# A minibinder at the strands and loops of a recombinase-family protein

The surface covered by the binder lay on a Burkholderiaceae protein annotated as containing a resolvase/invertase-type recombinase catalytic domain. It consisted of largely nonpolar strand residues, bordered by polar loops and a stretch of helix. The binder was a helical miniprotein of 68 residues.

Target sequence: MAVHAITAVRMDGNSQRVTHVLWGQVSVSGEQFEVAPHASPAIEVVEALARGDTVVTVFPLDGQRVAGPEVRRVLDEAGREGIEMVVADSDAGQTLADLPRLDHE

Starting binder: PPPLTPEEERRIRAARAFFRRYFEEKRRRGEPIDPADPQTQFARRMRRRFAETSPAFAALVARLLGEA

The two are predicted to dock like this:
């Protein structure tokens, strides 16, 4: 079982669908990447989750990296698999779209 | 006041969620807020940064830190 961290996303320009992620494999402590962040299609995250890997988010806020919620698989309205953030009720409104965007460096 | 940019809104939502999780968990465990904790210092910086543009966020952070 591996742990991955998503640090950025690419969204479809006209939908709220995540198409790509910037992610890498992180150490057990979560303090550093063992596999450097790289861009991948979102389906690779779905496949990692299907294998039983853990996927979390990490937000770069003001020069710090802070832990975010975990990610789970989800079906969209067309029945396609995608990913979404697992959000507690107290964090209503936070989504993967809140991560930095790959297109905006 | 000027509206927040979409990027600023994302940062505020992320910071709010993180600080709520972090400091509420400490409270649940009975752990005091430590002024030397890097996350306490980070929360204070973010409160100051958004005091004018997001007073609600600043108020939330103050509540989480036990600061009036």
């Amino acid at each position: 079982m591996a742990v991955h961290a998503i640090t950025a996303v690419r969204m479809d320009g006209n939908s709220q669908r995540v198409t790509h992620v910037l992610w890498g494999q992180v150490s057990v402590s979560g303090e550093q990447f063992e596999v450097a962040p790289h861009a991948s299609p979102a389906i690779e995250v779905v496949e990692a989750l299907a294998r039983g890997d853990t996927v979390v988010t990490v937000f770069p806020l003001d020069g710090q990296r802070v832990a975010g919620p975990e990610v789970r698989r989800v079906l969209d309205e067309a029945g396609r698999e995608g990913i979404e953030m697992v959000v507690a009720d107290s964090d209503a409104g936070q989504t993967l779209a809140d991560l930095p965007r790959l297109d905006h460096e | 006041p000027p509206p927040l940019t979409p990027e600023e809104e994302r940062r505020i939502r992320a910071a709010r969620a993180f600080f709520r999780r972090y400091f509420e968990e400490k409270r649940r465990r009975g752990e005091p807020i430590d002024p030397a904790d890097p996350q306490t210092q980070f929360a204070r910086r973010m409160r100051r940064r958004f005091a004018e543009t997001s007073p609600a966020f600043a108020a939330l952070v103050a509540r989480l830190l036990g600061e009036a």

On the target, the strands contributed Phe59, Pro60, Leu61, Gln64 and Val66 through Pro69. The loops added Asp62, Ser90, Asp91, Gly93 and Gln94, and the helix supplied Asp98.

All structures and binding effects described here were computed, and none was measured. Each mutant was made from, and compared with, the best design up to that point, called the reference. The starting binder was the first reference.

## Arg45→Met

When Arg45→Met was made in the binder's second helix, predicted binding went down. Methionine kept a long, flexible side chain but gave up the positive charge. Neither the reference nor the mutant could be placed reliably on the target, so no particular contact could be blamed.

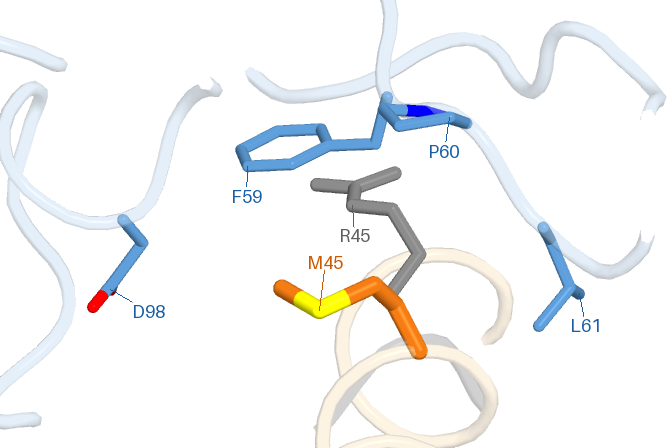
Arg45→Met, with the old binder laid onto the new pose, the old side chain gray, the new one orange, and target Phe59, Pro60, Leu61 and Asp98 blue. These views use one predicted model apiece and draw its polar contacts as dashes; only those that persist from model to model count as bonds in the text.

## Met46→Arg

Met46→Arg in the binder, compared with the reference, produced looser predicted binding. It put a charge in place of a nonpolar side chain on the second helix, but the modelled complexes were too uncertain to show why this hurt.

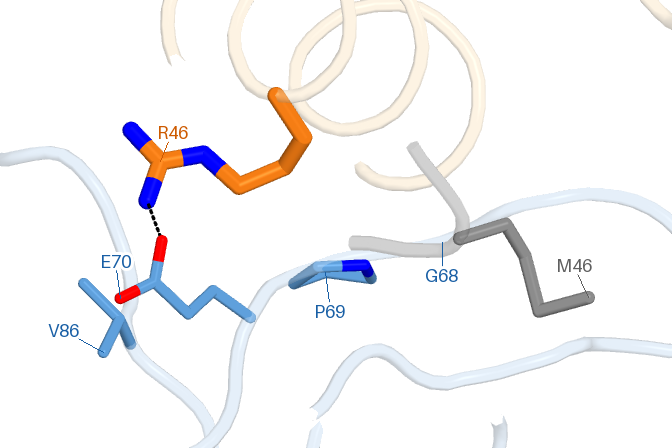
Met46→Arg, with the old binder laid onto the new pose, near target Gly68, Pro69, Glu70 and Val86.

## Met46→His

Met46→His on the binder left predicted binding below that of the reference. Again no dependable pose emerged. Two polar replacements had now fared worse than methionine, suggesting a preference for a nonpolar residue here.

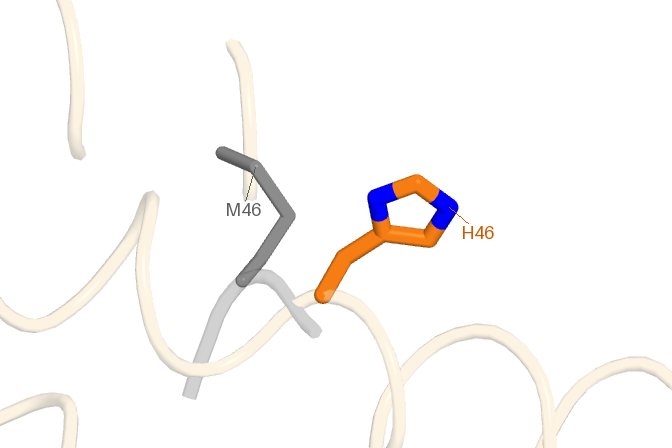
Met46→His, with the old binder laid onto the new pose and no target residue close enough to draw.

## Arg20→Tyr

When Arg20→Tyr was made in the binder's first helix, predicted binding stayed about the same. With both poses unresolved, the exchange of a charge for an aromatic ring had no structural reading. The starting binder remained the reference.

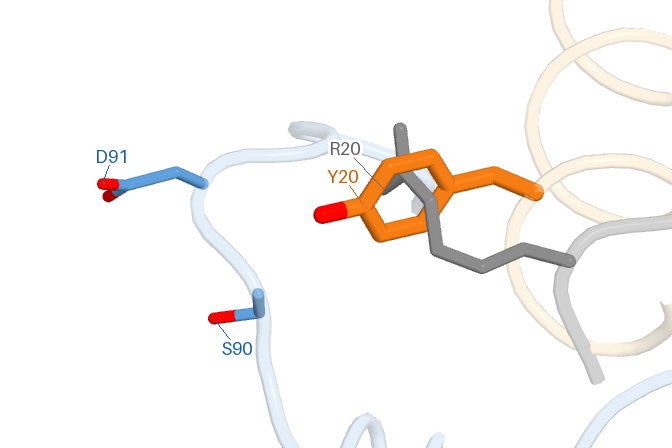
Arg20→Tyr beside target Ser90 and Asp91.

## Ala15→Gly, Ala17→Ser and Phe42→Leu

Together, Ala15→Gly, Ala17→Ser and Phe42→Leu produced far tighter predicted binding than the reference, and all three were carried forward.

The binder now adopted a well-defined pose. On its first helix, the new hydroxyl of Ser17 hydrogen-bonded to target Asp91 and Gln94, while Gly15 only grazed target Leu61. On its second helix, Leu42 rested against target Leu61 and Gln64. A small hydrogen-bonding group plausibly suited the polar loop, and an aliphatic one the strand surface, but the gain could not be assigned to any single mutation.

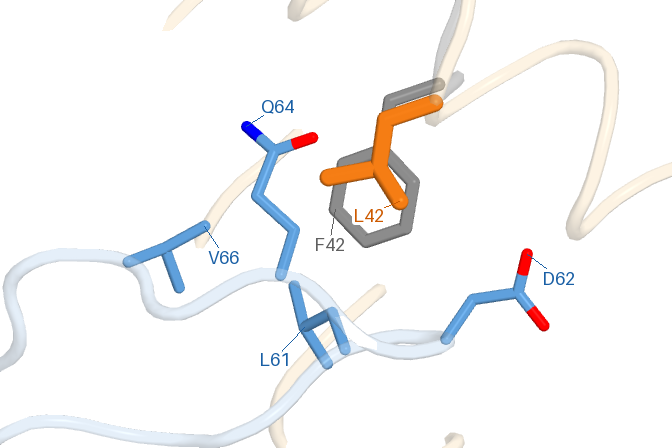
Phe42→Leu among target Leu61, Asp62, Gln64 and Val66.

## Phe18→Arg

Phe18→Arg on the binder sent predicted binding far below that of the reference. The phenyl ring had projected from the first helix onto target Leu61 and Val66, and the mutant had no reliable pose. These hydrocarbon side chains offered nothing to compensate a charge for leaving water, which probably made arginine a poor partner.

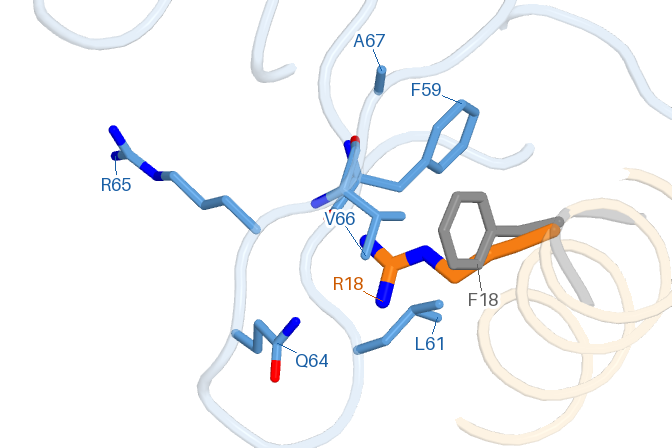
Phe18→Arg, laid onto the earlier design's pose, near target Phe59, Leu61 and Val66.

## Arg13→Lys, Ser17→Thr and Arg21→Tyr

When Arg13→Lys, Ser17→Thr and Arg21→Tyr were made in the binder's first helix, predicted binding fell steeply. In the reference, Arg13 had lain against target Asp98 in a salt bridge, and Ser17 had hydrogen-bonded to target Asp91 and Gln94. Binder Arg21 had both paired with target Asp91 and bonded to the backbone of target Ala67.

The mutant could not be positioned with confidence. Although two of the mutations were conservative, the set altered three polar attachments at once, and their separate costs were unknown.

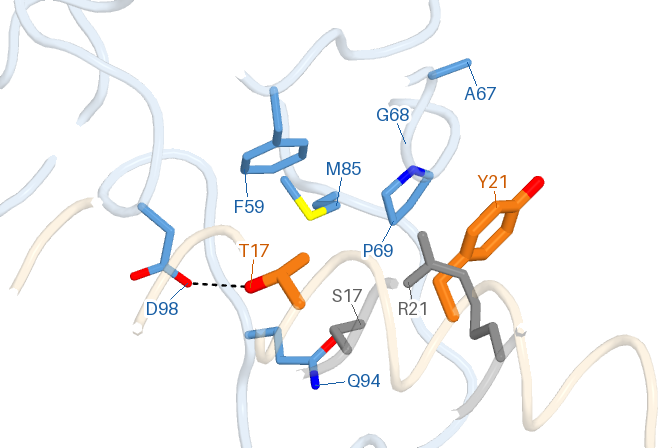
Ser17→Thr and Arg21→Tyr near target Ala67, Gly68, Pro69 and Gln94.

## Gln39→Trp

Gln39→Trp in the binder's second helix produced far looser predicted binding than the reference. Glutamine had hydrogen-bonded to target Gln64, whereas tryptophan leaned on target Val66. Binder Leu42 also lost target Gln64 and met target Asp62 instead. The bulky indole appeared to disturb the seating of the helix by more than its new nonpolar contact repaid.

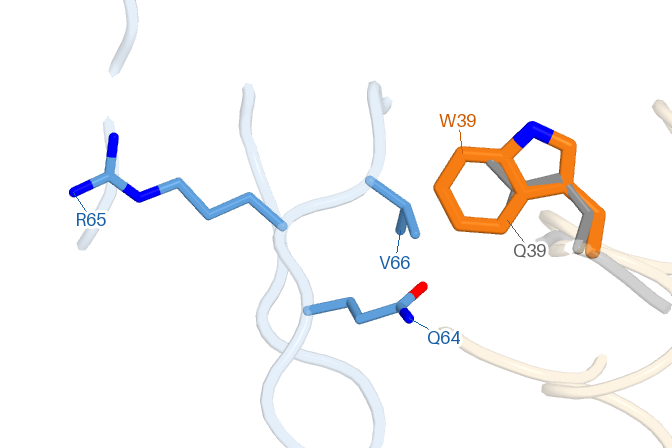
Gln39→Trp beside target Gln64, Arg65 and Val66.

## Arg10→Gln

Arg10→Gln on the binder's first helix lowered predicted binding relative to the reference. Arginine had touched target Asp98 and Arg101, despite sharing the latter's charge. Glutamine stayed against target Asp98 and added a hydrogen bond to the backbone of target Ala97.

Elsewhere, binder Arg13 moved its packing from target Asp98 to Gly93, and binder Arg20 gained a salt bridge to target Asp91. Positive charge near target Asp98 may have been worth more than these additions.

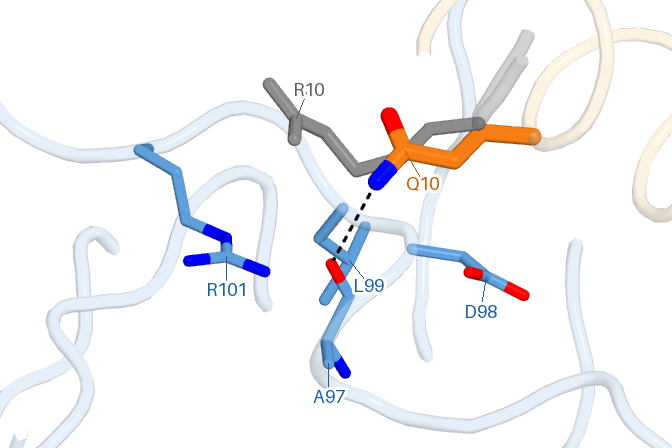
Arg10→Gln with target Ala97, Asp98, Leu99 and Arg101.

## Phe18→Gln

When Phe18→Gln was made in the binder, predicted binding dropped sharply. With the ring that had covered target Leu61 and Val66 removed, the pose became uncertain. A neutral amide had thus fared poorly, as arginine had, pointing to the loss of nonpolar surface as the shared cause.

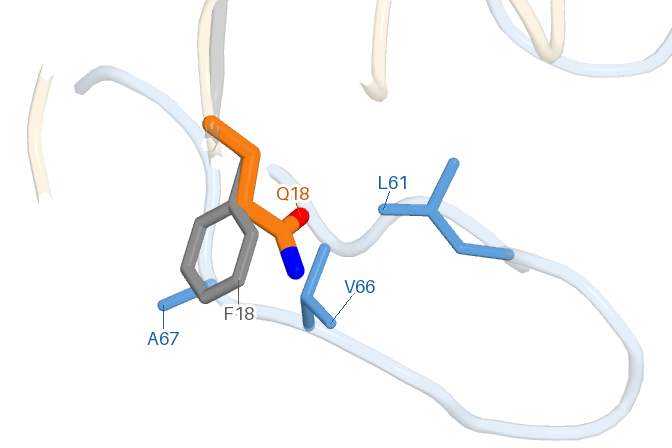
Phe18→Gln, laid onto the earlier design's pose, with target Leu61, Val66 and Ala67.

## Arg10→Glu

Arg10→Glu in the binder, compared with the reference, produced much looser predicted binding. No trustworthy pose remained. A carboxylate might have been expected to suit target Arg101, but the position also adjoined target Asp98. The order of arginine, then glutamine, then glutamate suggested that the acidic neighbour had the greater influence.

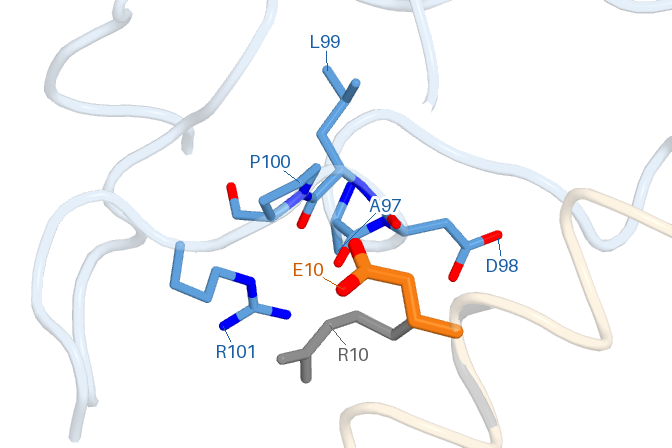
Arg10→Glu, laid onto the earlier design's pose, near target Asp98 and Arg101.

## Arg10→Tyr, Phe18→Leu and Leu42→Gln

Arg10→Tyr, Phe18→Leu and Leu42→Gln on the binder put predicted binding far below the reference. They removed the charge beside target Asp98, shrank the side chain over target Leu61 and Val66, and made the one against target Leu61 and Gln64 polar. The complex was poorly defined, and the combination left open whether leucine alone could replace binder Phe18.

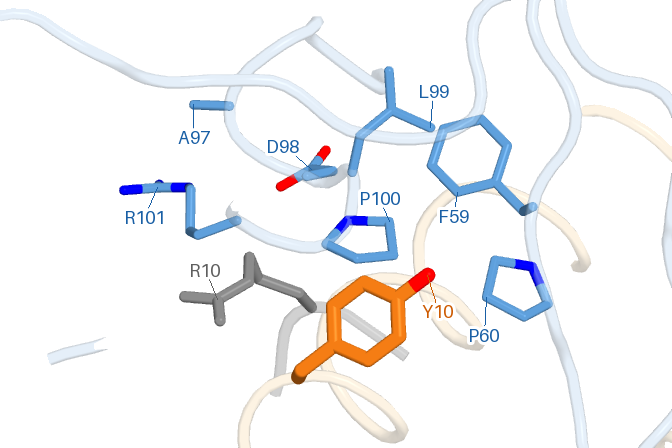
Arg10→Tyr near target Phe59, Pro60, Asp98 and Arg101.

## Arg11→Tyr

When Arg11→Tyr was made in the binder's first helix, predicted binding went down. Arginine had lain against target Pro60 and hydrogen-bonded to its backbone. Tyrosine instead contacted target Leu61 and Asp62, bonding to the backbone of the latter. Target Asp62 also exchanged binder Met46 for Leu42 as a packing partner. Losing the hold on target Pro60, or accommodating a rigid ring at this loop, may have caused the decline.

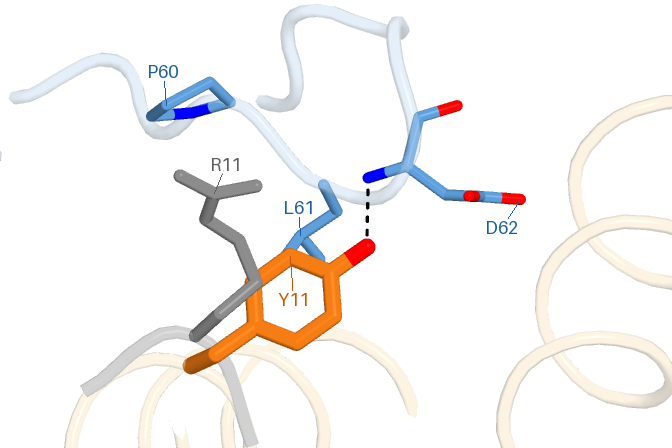
Arg11→Tyr beside target Pro60, Leu61 and Asp62.

## Ala14→Ile

Ala14→Ile in the binder's first helix produced tighter predicted binding, and the mutant became the reference. Alanine had reached only target Phe59, whereas isoleucine spanned target Phe59 and Leu61. The larger branched side chain probably covered this nonpolar patch more fully.

Other contacts shifted too. Binder Arg11 and Arg20 gained salt bridges to target Asp62 and Asp91, respectively, and binder Arg21 settled against target Gly68. The charge of binder Arg10 no longer sat close to target Arg101. In exchange, packing was lost between binder Arg13 and target Asp98, and between binder Phe18 and target Leu61.

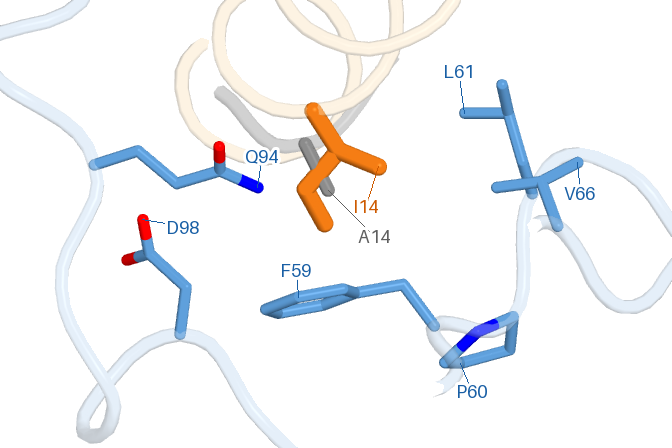
Ala14→Ile among target Phe59, Pro60, Leu61 and Asp98.

## Arg11→Gln

Arg11→Gln on the binder raised predicted binding above the reference and was carried forward. In the Ile14 background, arginine had formed a salt bridge with target Asp62. Glutamine hydrogen-bonded to the backbone at both target Pro60 and Asp62 and rested on target Leu61, while binder Arg45 took over the salt bridge.

An amide can both donate and accept hydrogen bonds, which may explain its fit to exposed backbone. Tyrosine, tried in the earlier background, had bonded to only one of these two target residues.

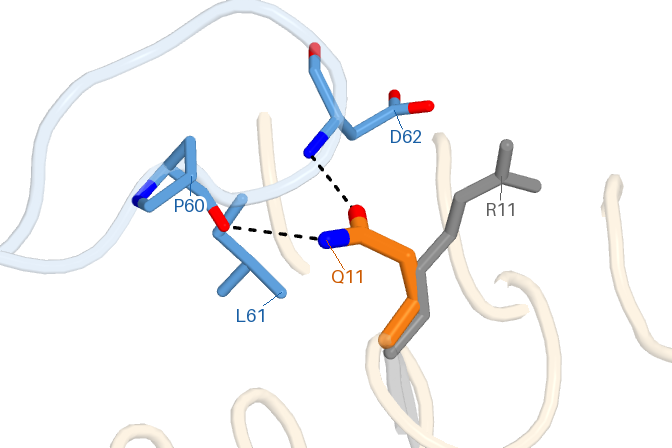
Arg11→Gln beside target Pro60, Leu61 and Asp62.

## Arg21→Val, Leu42→Gln and Met46→His

When Arg21→Val, Leu42→Gln and Met46→His were made in the binder, predicted binding fell by a wide margin. Binder Arg21 had bonded to the backbone of target Ala67 and lain along target Gly68 and Pro69, but the short valine made no lasting contact.

Binder Gln42 stayed on target Leu61 and bonded to its backbone, though it lost target Gln64. Binder His46 kept methionine's partners, target Leu61 and Asp62, and binder Arg13 gained contact with target Gln94. Lost reach and added polarity around target Leu61 were both plausible costs, but they could not be separated.

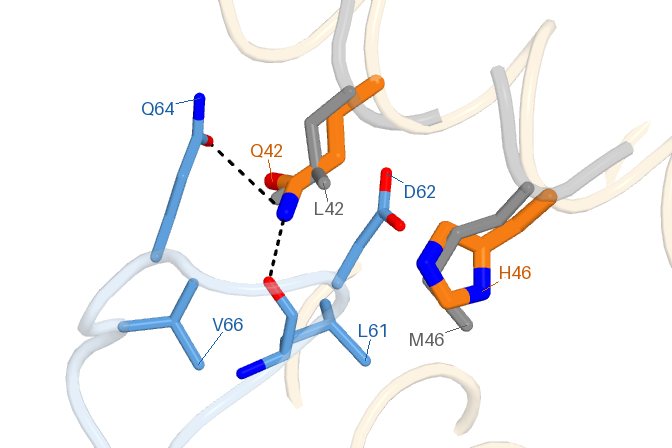
Leu42→Gln and Met46→His with target Leu61, Asp62, Gln64 and Val66.

## Ala59→Arg

Ala59→Arg in the binder's third helix produced predicted binding roughly equivalent to that of the reference, and was not kept. Neither side chain engaged the target consistently, which probably explained the tolerance for so large a change in size and charge.

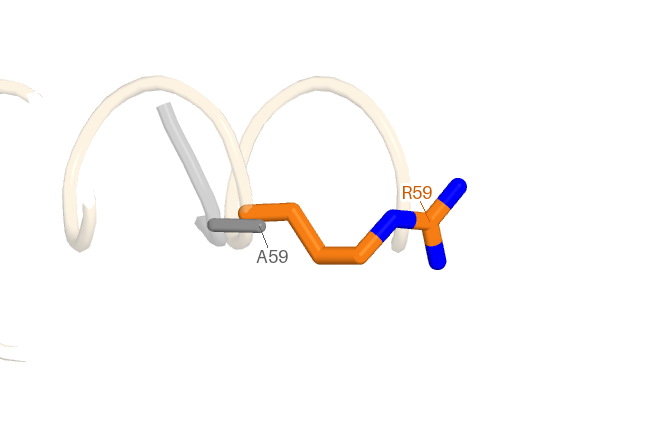
Binder Ala59→Arg, with no target residue close enough to draw.

## Arg13→Lys, Arg21→Glu and Arg45→Ser

Arg13→Lys, Arg21→Glu and Arg45→Ser on the binder left predicted binding far below the reference. Binder Lys13 preserved the salt bridge to target Asp98 and added contacts with target Gly93 and Gln94. Binder Glu21, however, lost arginine's hold on target Ala67 through Pro69, and binder Ser45 offered target Asp62 a hydrogen bond in place of a salt bridge. Binder Ser17 also parted from target Asp91.

Reduced positive charge opposite an acidic surface was a likely contributor, although no mutation was isolated.

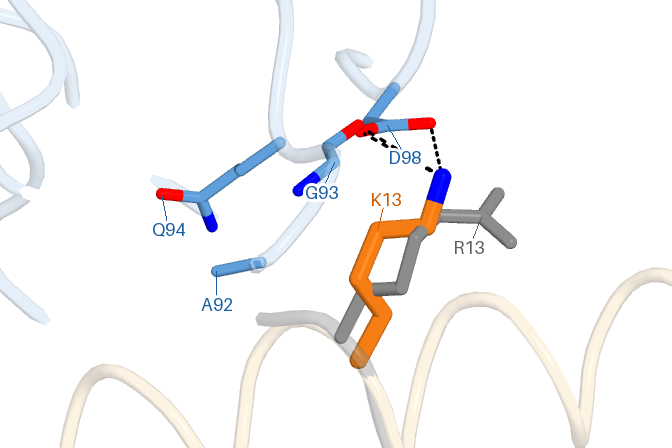
Arg13→Lys with target Ala92, Gly93, Gln94 and Asp98.

## The resulting binder and the target's preferences

The best design of the series carried Arg11→Gln, Ala14→Ile, Ala15→Gly, Ala17→Ser and Phe42→Leu. It had a confidently modelled interface and was predicted to bind far better than the starting binder.

Final binder: PPPLTPEEERQIRIGRSFFRRYFEEKRRRGEPIDPADPQTQLARRMRRRFAETSPAFAALVARLLGEA

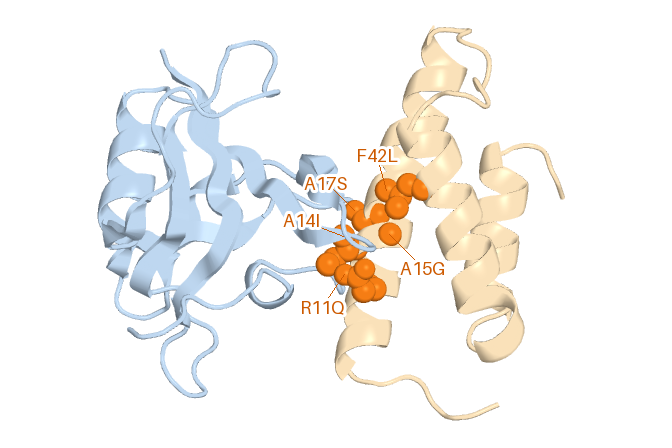
The whole final complex, with the target pale blue, the binder pale orange and the side chains that differ from the start as orange spheres.

The predictions favored a nonpolar centre over target Phe59, Leu61 and Val66. The binder supplied it through Ile14, Phe18 and Phe19 on the first helix and Leu42 and Met46 on the second, all of which touched target Leu61 in the final model. The clearest evidence supported isoleucine over alanine at position 14 and phenylalanine over polar residues at position 18.

Around this centre, they favored neutral hydrogen-bonding groups: binder Gln11 for the target backbone at Pro60 and Asp62, and binder Ser17, tested only in combination, for target Asp91 and Gln94. Arginines met the acidic rim, with binder Arg10 and Arg13 at target Asp98, binder Arg20 at target Asp91, and binder Arg45 and Arg49 at target Asp62. The long side chain of binder Arg21 reached the backbone of target Ala67, and every combination that replaced it fared far worse.

The changes the predictions disfavored in the binder were polar residues at positions 18 and 46, loss of positive charge at 10 or 45, especially an acid at 10, and bulky aromatic rings at 11 or 39, even where those rings made new contacts.